Researcher: The starting design is a 66-residue minibinder against bacterial ribonuclease HII.

Target sequence: MFLVAGVDEAGRGPLAGPLITAAVILRKPIFGLTDSKKLTPKRREQFSLQIKQEALYYAYGRAEVEEIDLLNIHHATLLAMKRAIEALPVTPHKVLIDGIHIPKVTMACWGVTHGDLLVNVISAASILAKVARDEEMASLDVLYPGYGFRHHKGYATSVHKEAIARLGICAIHRKSFTINI

Starting binder: DREERLNYFHNIAQLVEYLREHKDDEGSENYKSAKKLLKEFMKELTPEERKLAKKYIKEYMKKRRR

Computed backbone of the complex, before any changes:
């Protein structure tokens, strides 16, 4: 069986929270995923459930805030992608990764510009990573109230910057990132 | 296996549909990336697999008209 994994990340840009990646192997394509960027959160969650139900295999990787600060966002992303690939219960024959930068892995690995738009299995990975990270940020909102993490997911919105000005940064803020208040 | 190639054929069909629907936007980065990716997927197919891909594309486009 020739196994192809799609990989994408969520959370490169936020000021807070982990970076999350997903690796997905599909037995059959899933229609409608190429429009996922315009999906409501509810519909994206529905696709996430469908992908988990229909995928042959899927796995997640992550880079913690401390790792992002130590390595930088670029290398932390590559590390999280490697972790997602290695967490698969099988070794894929080929990996297709959204973007141009690929992690150091042992199997054939291809970077695909706009892959989350153009490649069905990368679109699936993009959805899984996004939904998982949004869920993480909702949980972190409970632990670190007052910043609005549930809504802005850690991105540098005016609400988030105003909260930082009032409360200071918290433990999940990426100290290596520049915060323009 | 034949089932594994279904994903390749599907991606090829999606790319062909995308390129046909966006002919007016040939200069875009998305169009250029789709065209390059289509060529790369086609390179990985044998001549016999390319015939099967053509059949898949025809059936795919038929279903998409409805």
């Amino acid at each position: 069986m020739f196994l192809v994994a799609g990989v994408d990340e969520a959370g490169r840009g936020p000021l807070a929270g982990p970076l999350i990646t997903a690796a997905v192997i599909l037995r059959k394509p899933i229609f409608g995923l190429t429009d996922s960027k315009k999906l409501t959160p509810k519909r994206r969650e529905q696709f996430s459930l469908q992908i988990k139900q229909e995928a042959l295999y899927y796995a997640y990787g992550r880079a913690e805030v401390e790792e992002i600060d130590l390595l930088n966002i670029h290398h932390a992303t590559l590390l999280a992608m490697k972790r997602a690939i290695e967490a698969l219960p099988v070794t894929p024959h080929k990996v297709l990764i959204d973007g141009i930068h690929i992690p150091k892995v042992t199997m054939a690995c291809w970077g695909v510009t706009h892959g989350d738009l153009l490649v069905n299995v990368i679109s699936a990975a993009s959805i899984l990573a996004k939904v998982a990270r949004d869920e993480e940020m909702a949980s972190l909102d409970v632990l670190y109230p007052g910043y609005g993490f549930r809504h802005h997911k850690g991105y540098a919105t005016s609400v988030h910057k105003e909260a930082i000005a009032r409360l200071g940064i918290c433990a999940i803020h990426r100290k290596s990132f520049t915060i323009n208040i | 296996d034949r089932e594994e190639r279904l994903n390749y054929f599907h991606n090829i069909a999606q790319l062909v549909e995308y390129l046909r629907e966006h002919k007016d936007d040939e200069g875009s980065e998305n169009y250029k990336s789709a065209k390059k990716l289509l060529k790369e997927f086609m390179k990985e197919l044998t001549p016999e697999e390319r015939k099967l891909a053509k059949k898949y594309i025809k059936e795919y486009m038929k279903k998409r008209r409805r």

How does it sit?

Modeller: Every structure and outcome here is computed, and none comes from an assay. The binder's first helix runs from target Met1 and Phe2, past the loop around Pro29, to Leu118 and Asn120, making several hydrogen bonds to backbone. Its second helix covers target strand residues Leu96, Trp110 and Val112, while its third rests Tyr60 on target Phe31. Binder Glu3 and Glu44 form salt bridges with target Arg27 and Lys94, respectively.

Researcher: What happens with the binder substitutions Gln14Ser, Leu15Ile, Glu40Met and Glu59Lys?

Modeller: Gln14 grazes target Thr34 and Asn120, Leu15 meets target Leu118, Glu40 lies on target Trp110, and Glu59 has no stable partner. The design comes out behind the start in the prediction. Ser14 bonds to the target's Asn120 backbone, but binder Asn11 loses its bond there and Ile15 only skims Leu118. Those losses may outweigh the gain.

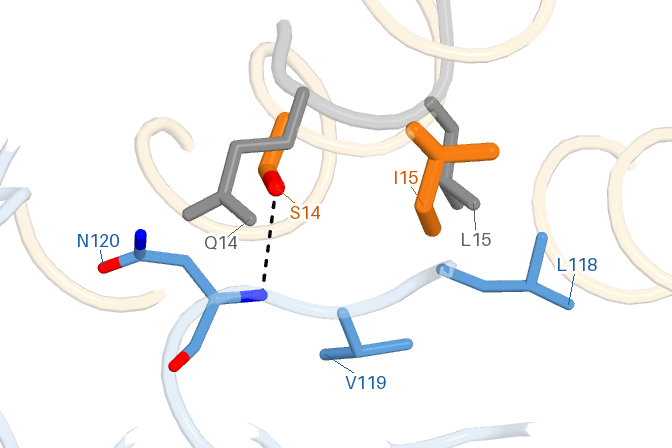
Gln14Ser and Leu15Ile near target Leu118 and Asn120, with the old binder overlaid on the new pose, old side chains gray, new ones orange and target residues blue. These views use one predicted model apiece and draw its polar contacts as dashes; only those that persist from model to model count as bonds in the text.

Researcher: How about Glu4Val with Phe41Ile?

Modeller: Glu4 hydrogen-bonds to the backbone of target Met1 and Phe2, and Phe41 rests against target Leu96. Predicted binding is weaker than for the start. Val4 touches target Leu3 without those bonds, and Ile41 has no lasting contact. Losing either the carboxylate or the ring's reach could be responsible.

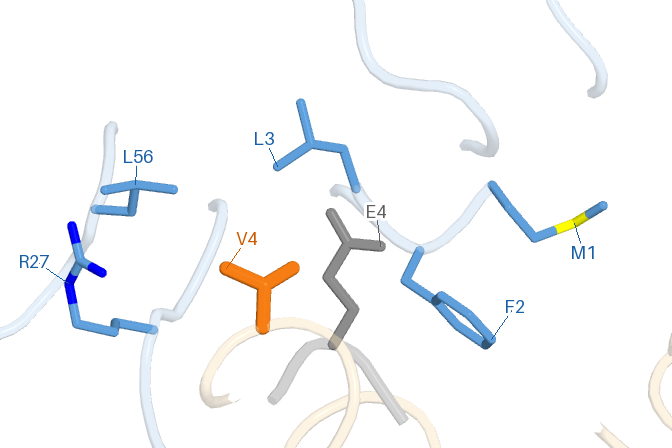
Glu4Val beside target Met1, Phe2, Leu3 and Arg27.

Researcher: And Glu29Ile?

Modeller: Glu29 only brushes target His114. The substitution is predicted to impair binding. Ile29 settles on target Thr113, but the first helix loses backbone bonds to target Met1 and Arg27, suggesting that the local gain comes with a poorer fit elsewhere.

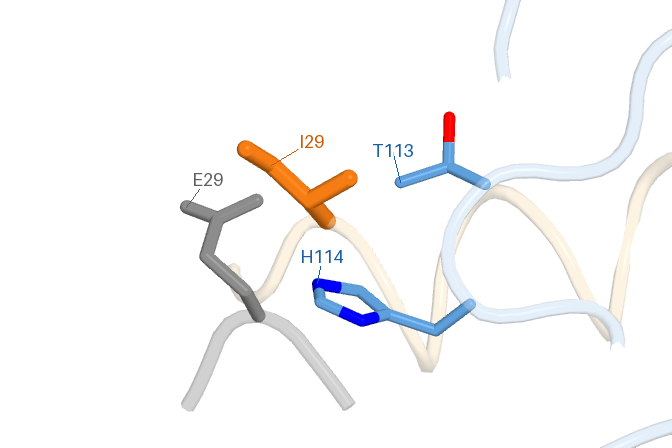
Glu29Ile beside target Thr113 and His114.

Researcher: What do Asn11Ser and Ser33Trp do?

Modeller: Asn11 bonds to the target's Asn120 backbone, while Ser33 lightly touches target Thr113, His114 and Leu118. This design falls far behind the start in the prediction, with no reliable placement. Serine may be too short for the bond, or tryptophan too bulky for the site.

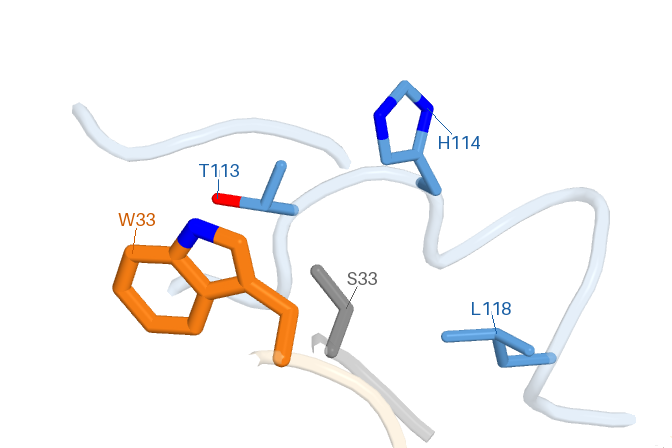
Ser33Trp with target Thr113, His114 and Leu118.

Researcher: What about Tyr8Arg and Asn11Thr?

Modeller: Tyr8 grazes target Phe2, Val4 and Lys94, and Asn11 makes that same backbone bond. Predicted binding is weaker, and the pose is uncertain. Arginine might be repelled by Lys94, or threonine might miss the bond, but there are no dependable contacts to check.

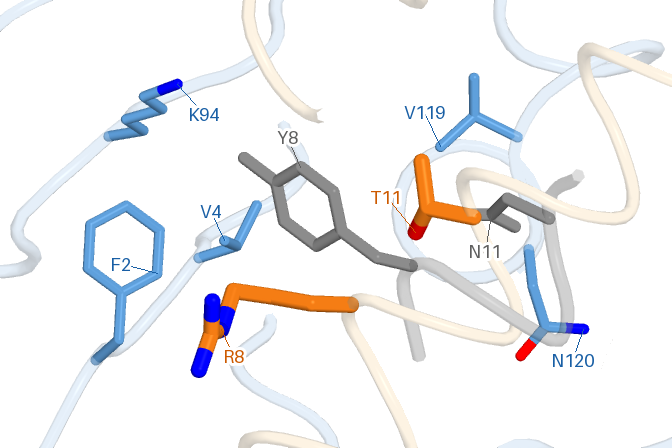
Tyr8Arg and Asn11Thr with target Phe2, Val4, Lys94 and Asn120.

Researcher: And Glu29Leu with Tyr60Gln?

Modeller: Glu29 sits at the edge of target His114, and Tyr60 lies against target Phe31. The pair comes out behind in the prediction. No trustworthy pose emerges, so the loss of aromatic packing at Phe31 is only a possible cause.

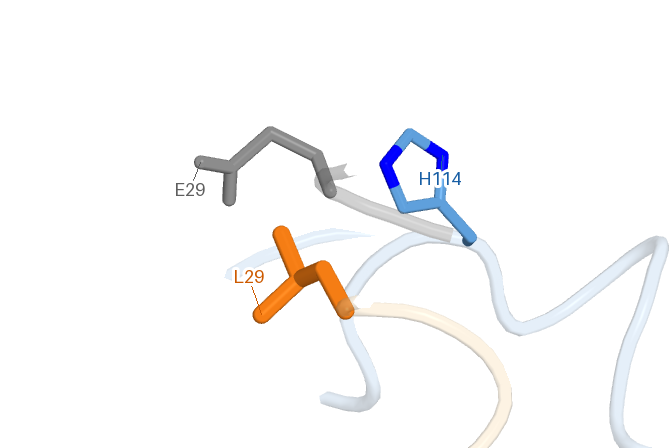
Glu29Leu with target His114.

Researcher: How do Phe41Tyr and Tyr60Phe fare?

Modeller: The original rings contact target Leu96 and Phe31, respectively. Predicted binding is much weaker, and the start remains the running best. The binder cannot be placed with confidence. Burying a new hydroxyl against leucine could be costly, though removing the other hydroxyl may also matter.

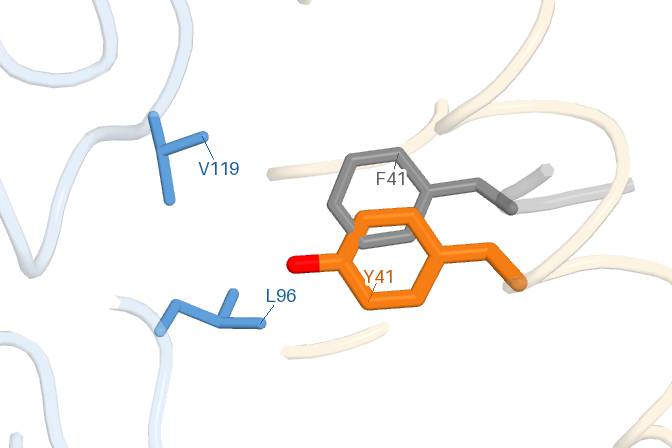
Phe41Tyr with target Leu96 and Val119.

Researcher: What comes of Asn11Gln and Glu40Lys?

Modeller: Asn11 holds the target's Asn120 backbone, and Glu40 lies on target Trp110. This design comes out ahead in the prediction and becomes the running best. Gln11 keeps the bond, adds one to the target's Leu118 backbone and touches target Val119, plausibly because it is one methylene longer. Lys40 still lies on Trp110, and a positive charge can suit an aromatic ring, so either substitution may contribute.

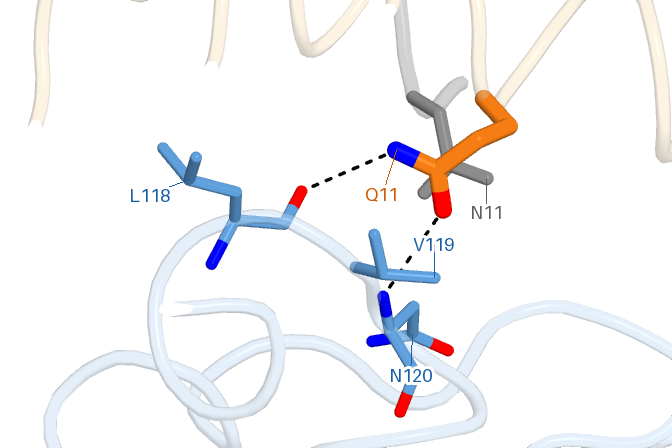
Asn11Gln beside target Leu118, Val119 and Asn120.

Researcher: On that design, what does Ser33Ala do?

Modeller: Here Ser33 contacts target Thr113 and hydrogen-bonds to its backbone. Predicted binding is about the same, so the running best keeps serine. Alanine only skims target Thr113, His114 and Leu118, which suggests the bond is worth little, perhaps because water can replace it.

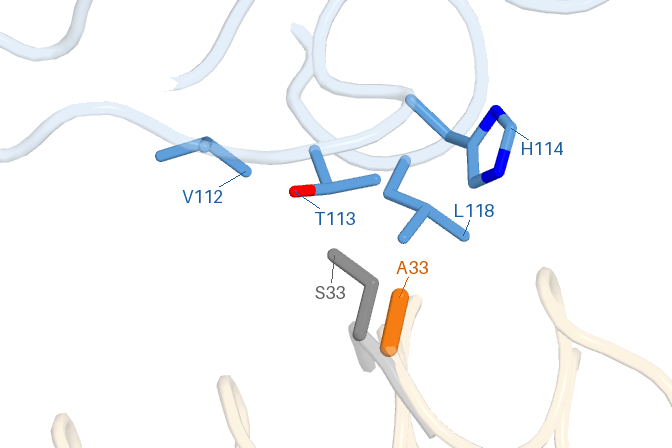
Ser33Ala near target Thr113, His114 and Leu118.

Researcher: And Asn7Pro with His10Tyr?

Modeller: Asn7 bonds to the target's Arg27 backbone and touches its Lys28, while His10 meets target Pro29 and Phe31. The pair is predicted to improve binding, and both are carried forward. Pro7 rests on target Val4, Tyr10 lies along Lys28 and Pro29, and binder Tyr60 and Arg64 gain contact with Phe31. Proline often strains a helix, but the nonpolar packing may compensate here.

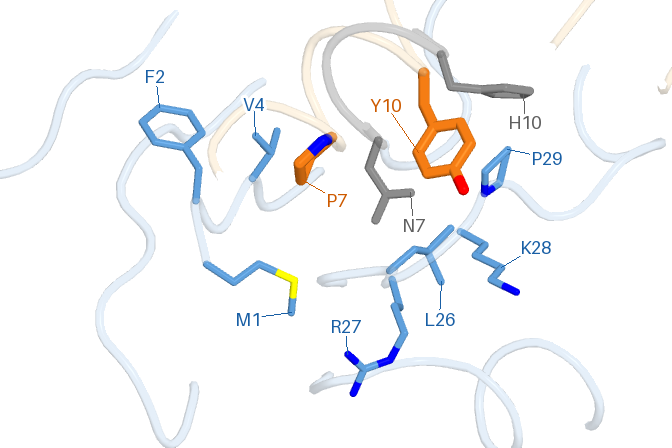
Asn7Pro and His10Tyr near target Val4, Arg27, Lys28 and Pro29.

Researcher: What about Pro7Asn, Leu15Ile, His22Asn and Arg64Ala?

Modeller: Pro7 contacts target Val4, Leu15 grazes target Leu118, His22 has no regular partner, and Arg64 lies on target Phe31. The prediction puts this far behind the running best. Asn7 bonds to the backbone of target Phe2 and Leu26, Ala64 loses Phe31, and contacts at the other two positions stay as they are. The new bonds apparently fail to offset the lost packing, though no substitution is isolated.

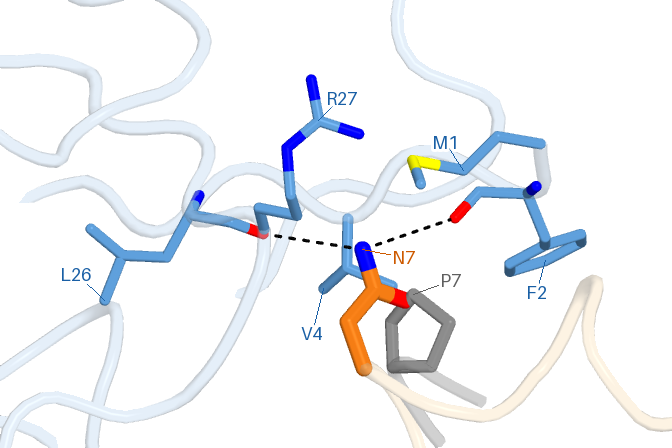
Pro7Asn near target Phe2, Val4 and Leu26.

Researcher: What does Arg5Asn do alone?

Modeller: Arg5 leans on target Phe2. Predicted binding is weaker with asparagine, which makes no persistent contact. The shorter side chain probably cannot cover the ring as arginine does.

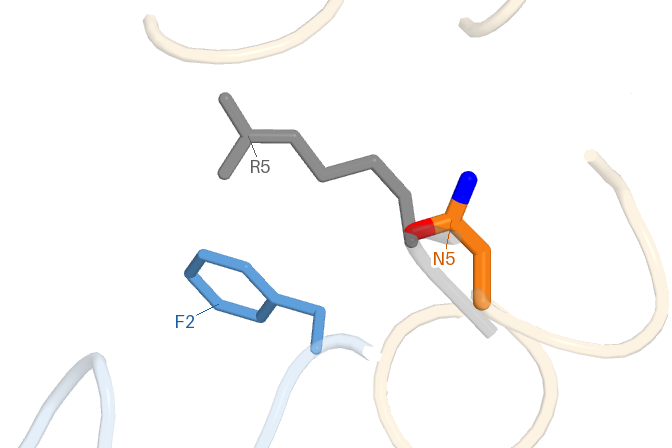
Arg5Asn beside target Phe2.

Researcher: And Gln14Met?

Modeller: Gln14 touches target Asn120 and bonds to its backbone. Predicted binding is stronger, making this the running best. Met14 gives up the bond but contacts target Pro29 and Phe31 as well as Asn120. A flexible nonpolar side chain seems to suit this hydrophobic patch better than an amide, and the gain belongs to this one substitution.

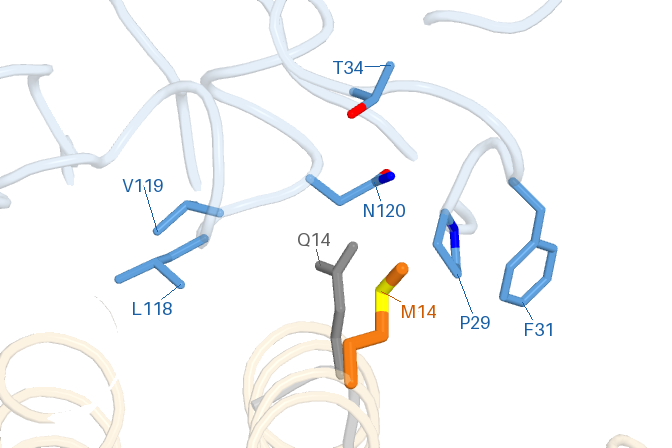
Gln14Met among target Pro29, Phe31 and Asn120.

Researcher: How do Tyr8Phe and Tyr18Met fare?

Modeller: Tyr8 rests on target Phe2 and Val4, and Tyr18 on target Leu118. They are predicted to impair binding greatly. Both replacements keep those partners, so the local contacts do not explain it. Elsewhere, binder Gln11 shifts from target Leu118 and Val119 toward Val121, and binder Asn30 loses a hydrogen bond to target His114, which may contribute.

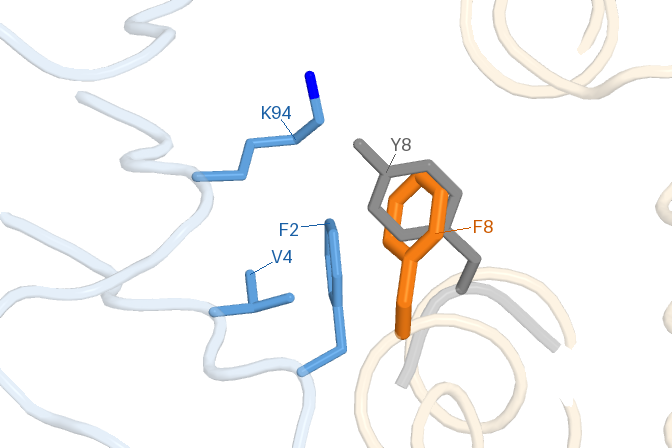
Tyr8Phe near target Phe2, Val4 and Lys94.

Researcher: What about Leu37Phe with Arg64Leu?

Modeller: Leu37 sits against target Trp110 and Val112, and Arg64 against target Phe31. Predicted binding is far weaker than for the running best. Phe37 contacts target Gly111 and Val112 but not Trp110, while Leu64 keeps Phe31. The larger ring may fit the strand poorly, although losing arginine's charge could also count.

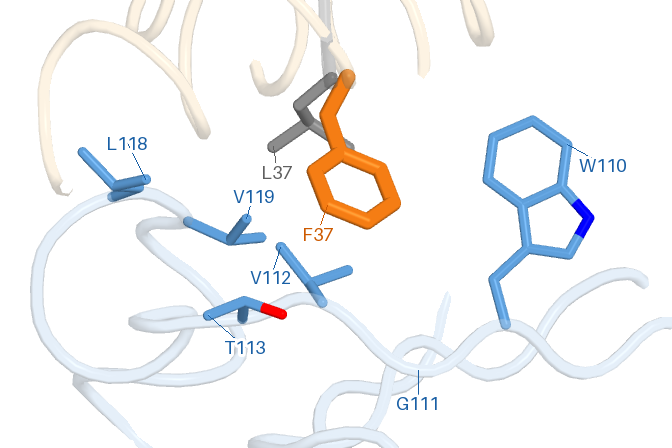
Leu37Phe beside target Trp110, Gly111 and Val112.

Researcher: And Arg5Tyr, Leu15Ile, Ser33Leu and Lys55Glu?

Modeller: Arg5 contacts target Phe2, Leu15 grazes target Leu118, Ser33 now only skims target Thr113, His114 and Leu118, and Lys55 has no stable partner. The design comes out ahead in the prediction, and all four are kept. Tyr5 lies on Phe2, Leu33 fits against Thr113 and His114, and binder Tyr8 gains a hydrogen bond to target Lys94, though binder Gln11 loses its bond to Leu118. Ile15 and Glu55 add no contacts, so Tyr5 and Leu33 are the likelier contributors.

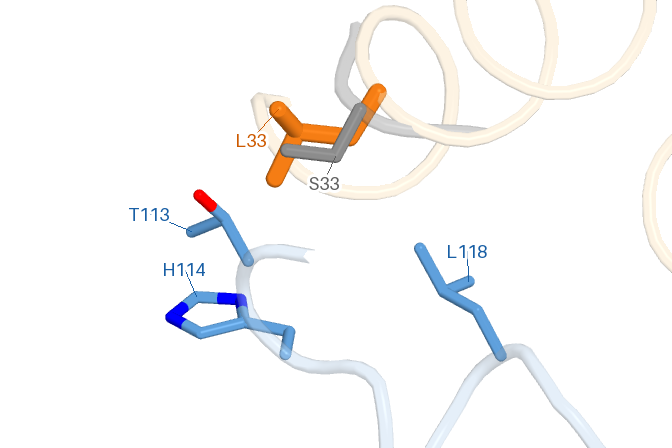
Ser33Leu near target Thr113, His114 and Leu118.

Researcher: What happens with Tyr5Met, Tyr8Glu, Leu33Ser and Lys40Val?

Modeller: Tyr5 covers target Phe2, and Tyr8 spans target Phe2, Val4 and Lys94. Leu33 meets target Thr113 and His114, and Lys40 meets target Trp110. Together the substitutions are predicted to impair binding. Met5 and Val40 keep their partners, Glu8 forms a salt bridge with Lys94 but leaves Val4, and Ser33 makes only glancing contact. An added charge pair seems not to repay the lost packing.

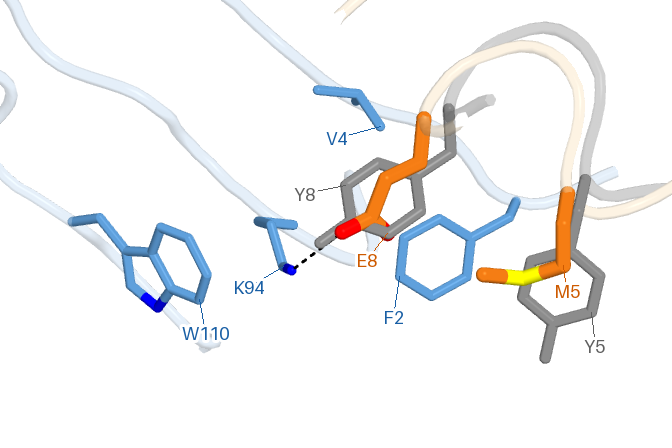
Tyr8Glu and Tyr5Met near target Phe2, Val4 and Lys94.

Researcher: And Tyr18Val with Arg64Met?

Modeller: Tyr18 rests on target Leu118, and Arg64 on target Phe31. This design comes out behind the running best in the prediction. Met64 keeps its contact, but Val18 hardly reaches target Leu117 and Leu118, and binder Tyr8 loses its bond to target Lys94. Valine may be too short, and it also favors helices less.

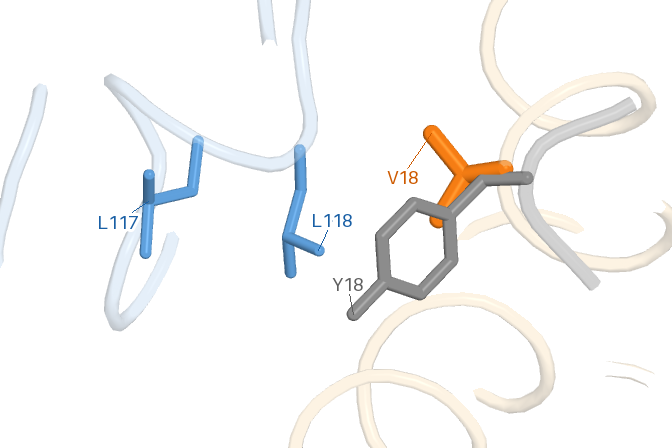
Tyr18Val beside target Leu117 and Leu118.

Researcher: Which design is best overall?

Modeller: It is the one carrying Arg5Tyr, Asn7Pro, His10Tyr, Asn11Gln, Gln14Met, Leu15Ile, Ser33Leu, Glu40Lys and Lys55Glu. Its predicted binding is far stronger than the start's, and its interface is modelled with confidence.

Final binder: DREEYLPYFYQIAMIVEYLREHKDDEGSENYKLAKKLLKKFMKELTPEERKLAKEYIKEYMKKRRR

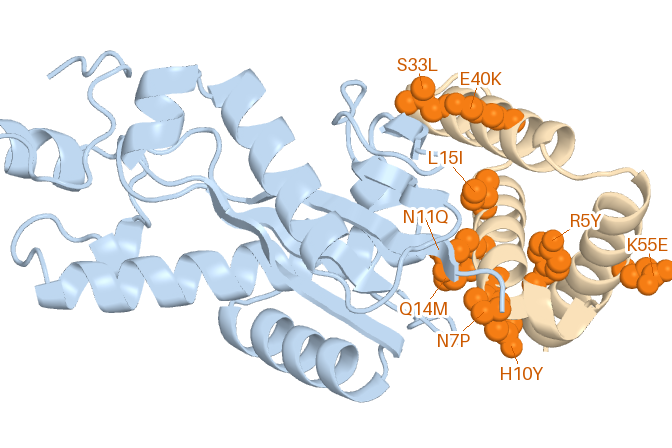
The final complex, with the target pale blue, the binder pale orange and side chains that differ from the start as orange spheres.

Researcher: So what does this target want from a binder?

Modeller: The predictions favor broad nonpolar and aromatic packing, supported by a few hydrogen bonds. On the binder's first helix, the clearest evidence is for a flexible hydrophobic residue at 14, against target Pro29 and Phe31, and a side chain at 5 large enough to cover target Phe2. Combined substitutions support Pro7 near the target's first residues, tyrosines at 8, 10 and 18, and Gln11 reaching the backbone around target Asn120.

On the second helix, the favored design has Leu33 against target Thr113 and His114, and Asn30 bonding to that histidine. Binder Leu37, Lys40, Phe41 and Glu44 gather around target Trp110. On the third, binder Tyr60 and Arg64 cover target Phe31.

The predictions argue against shortening binder residues 5, 11 or 18, putting large rings at 33 or 37, placing branched hydrophobic residues at 29, or trading packing for an extra polar contact. Even exchanges between tyrosine and phenylalanine deserve caution. Most of these warnings come from combined substitutions, so the blame on any one position remains an inference.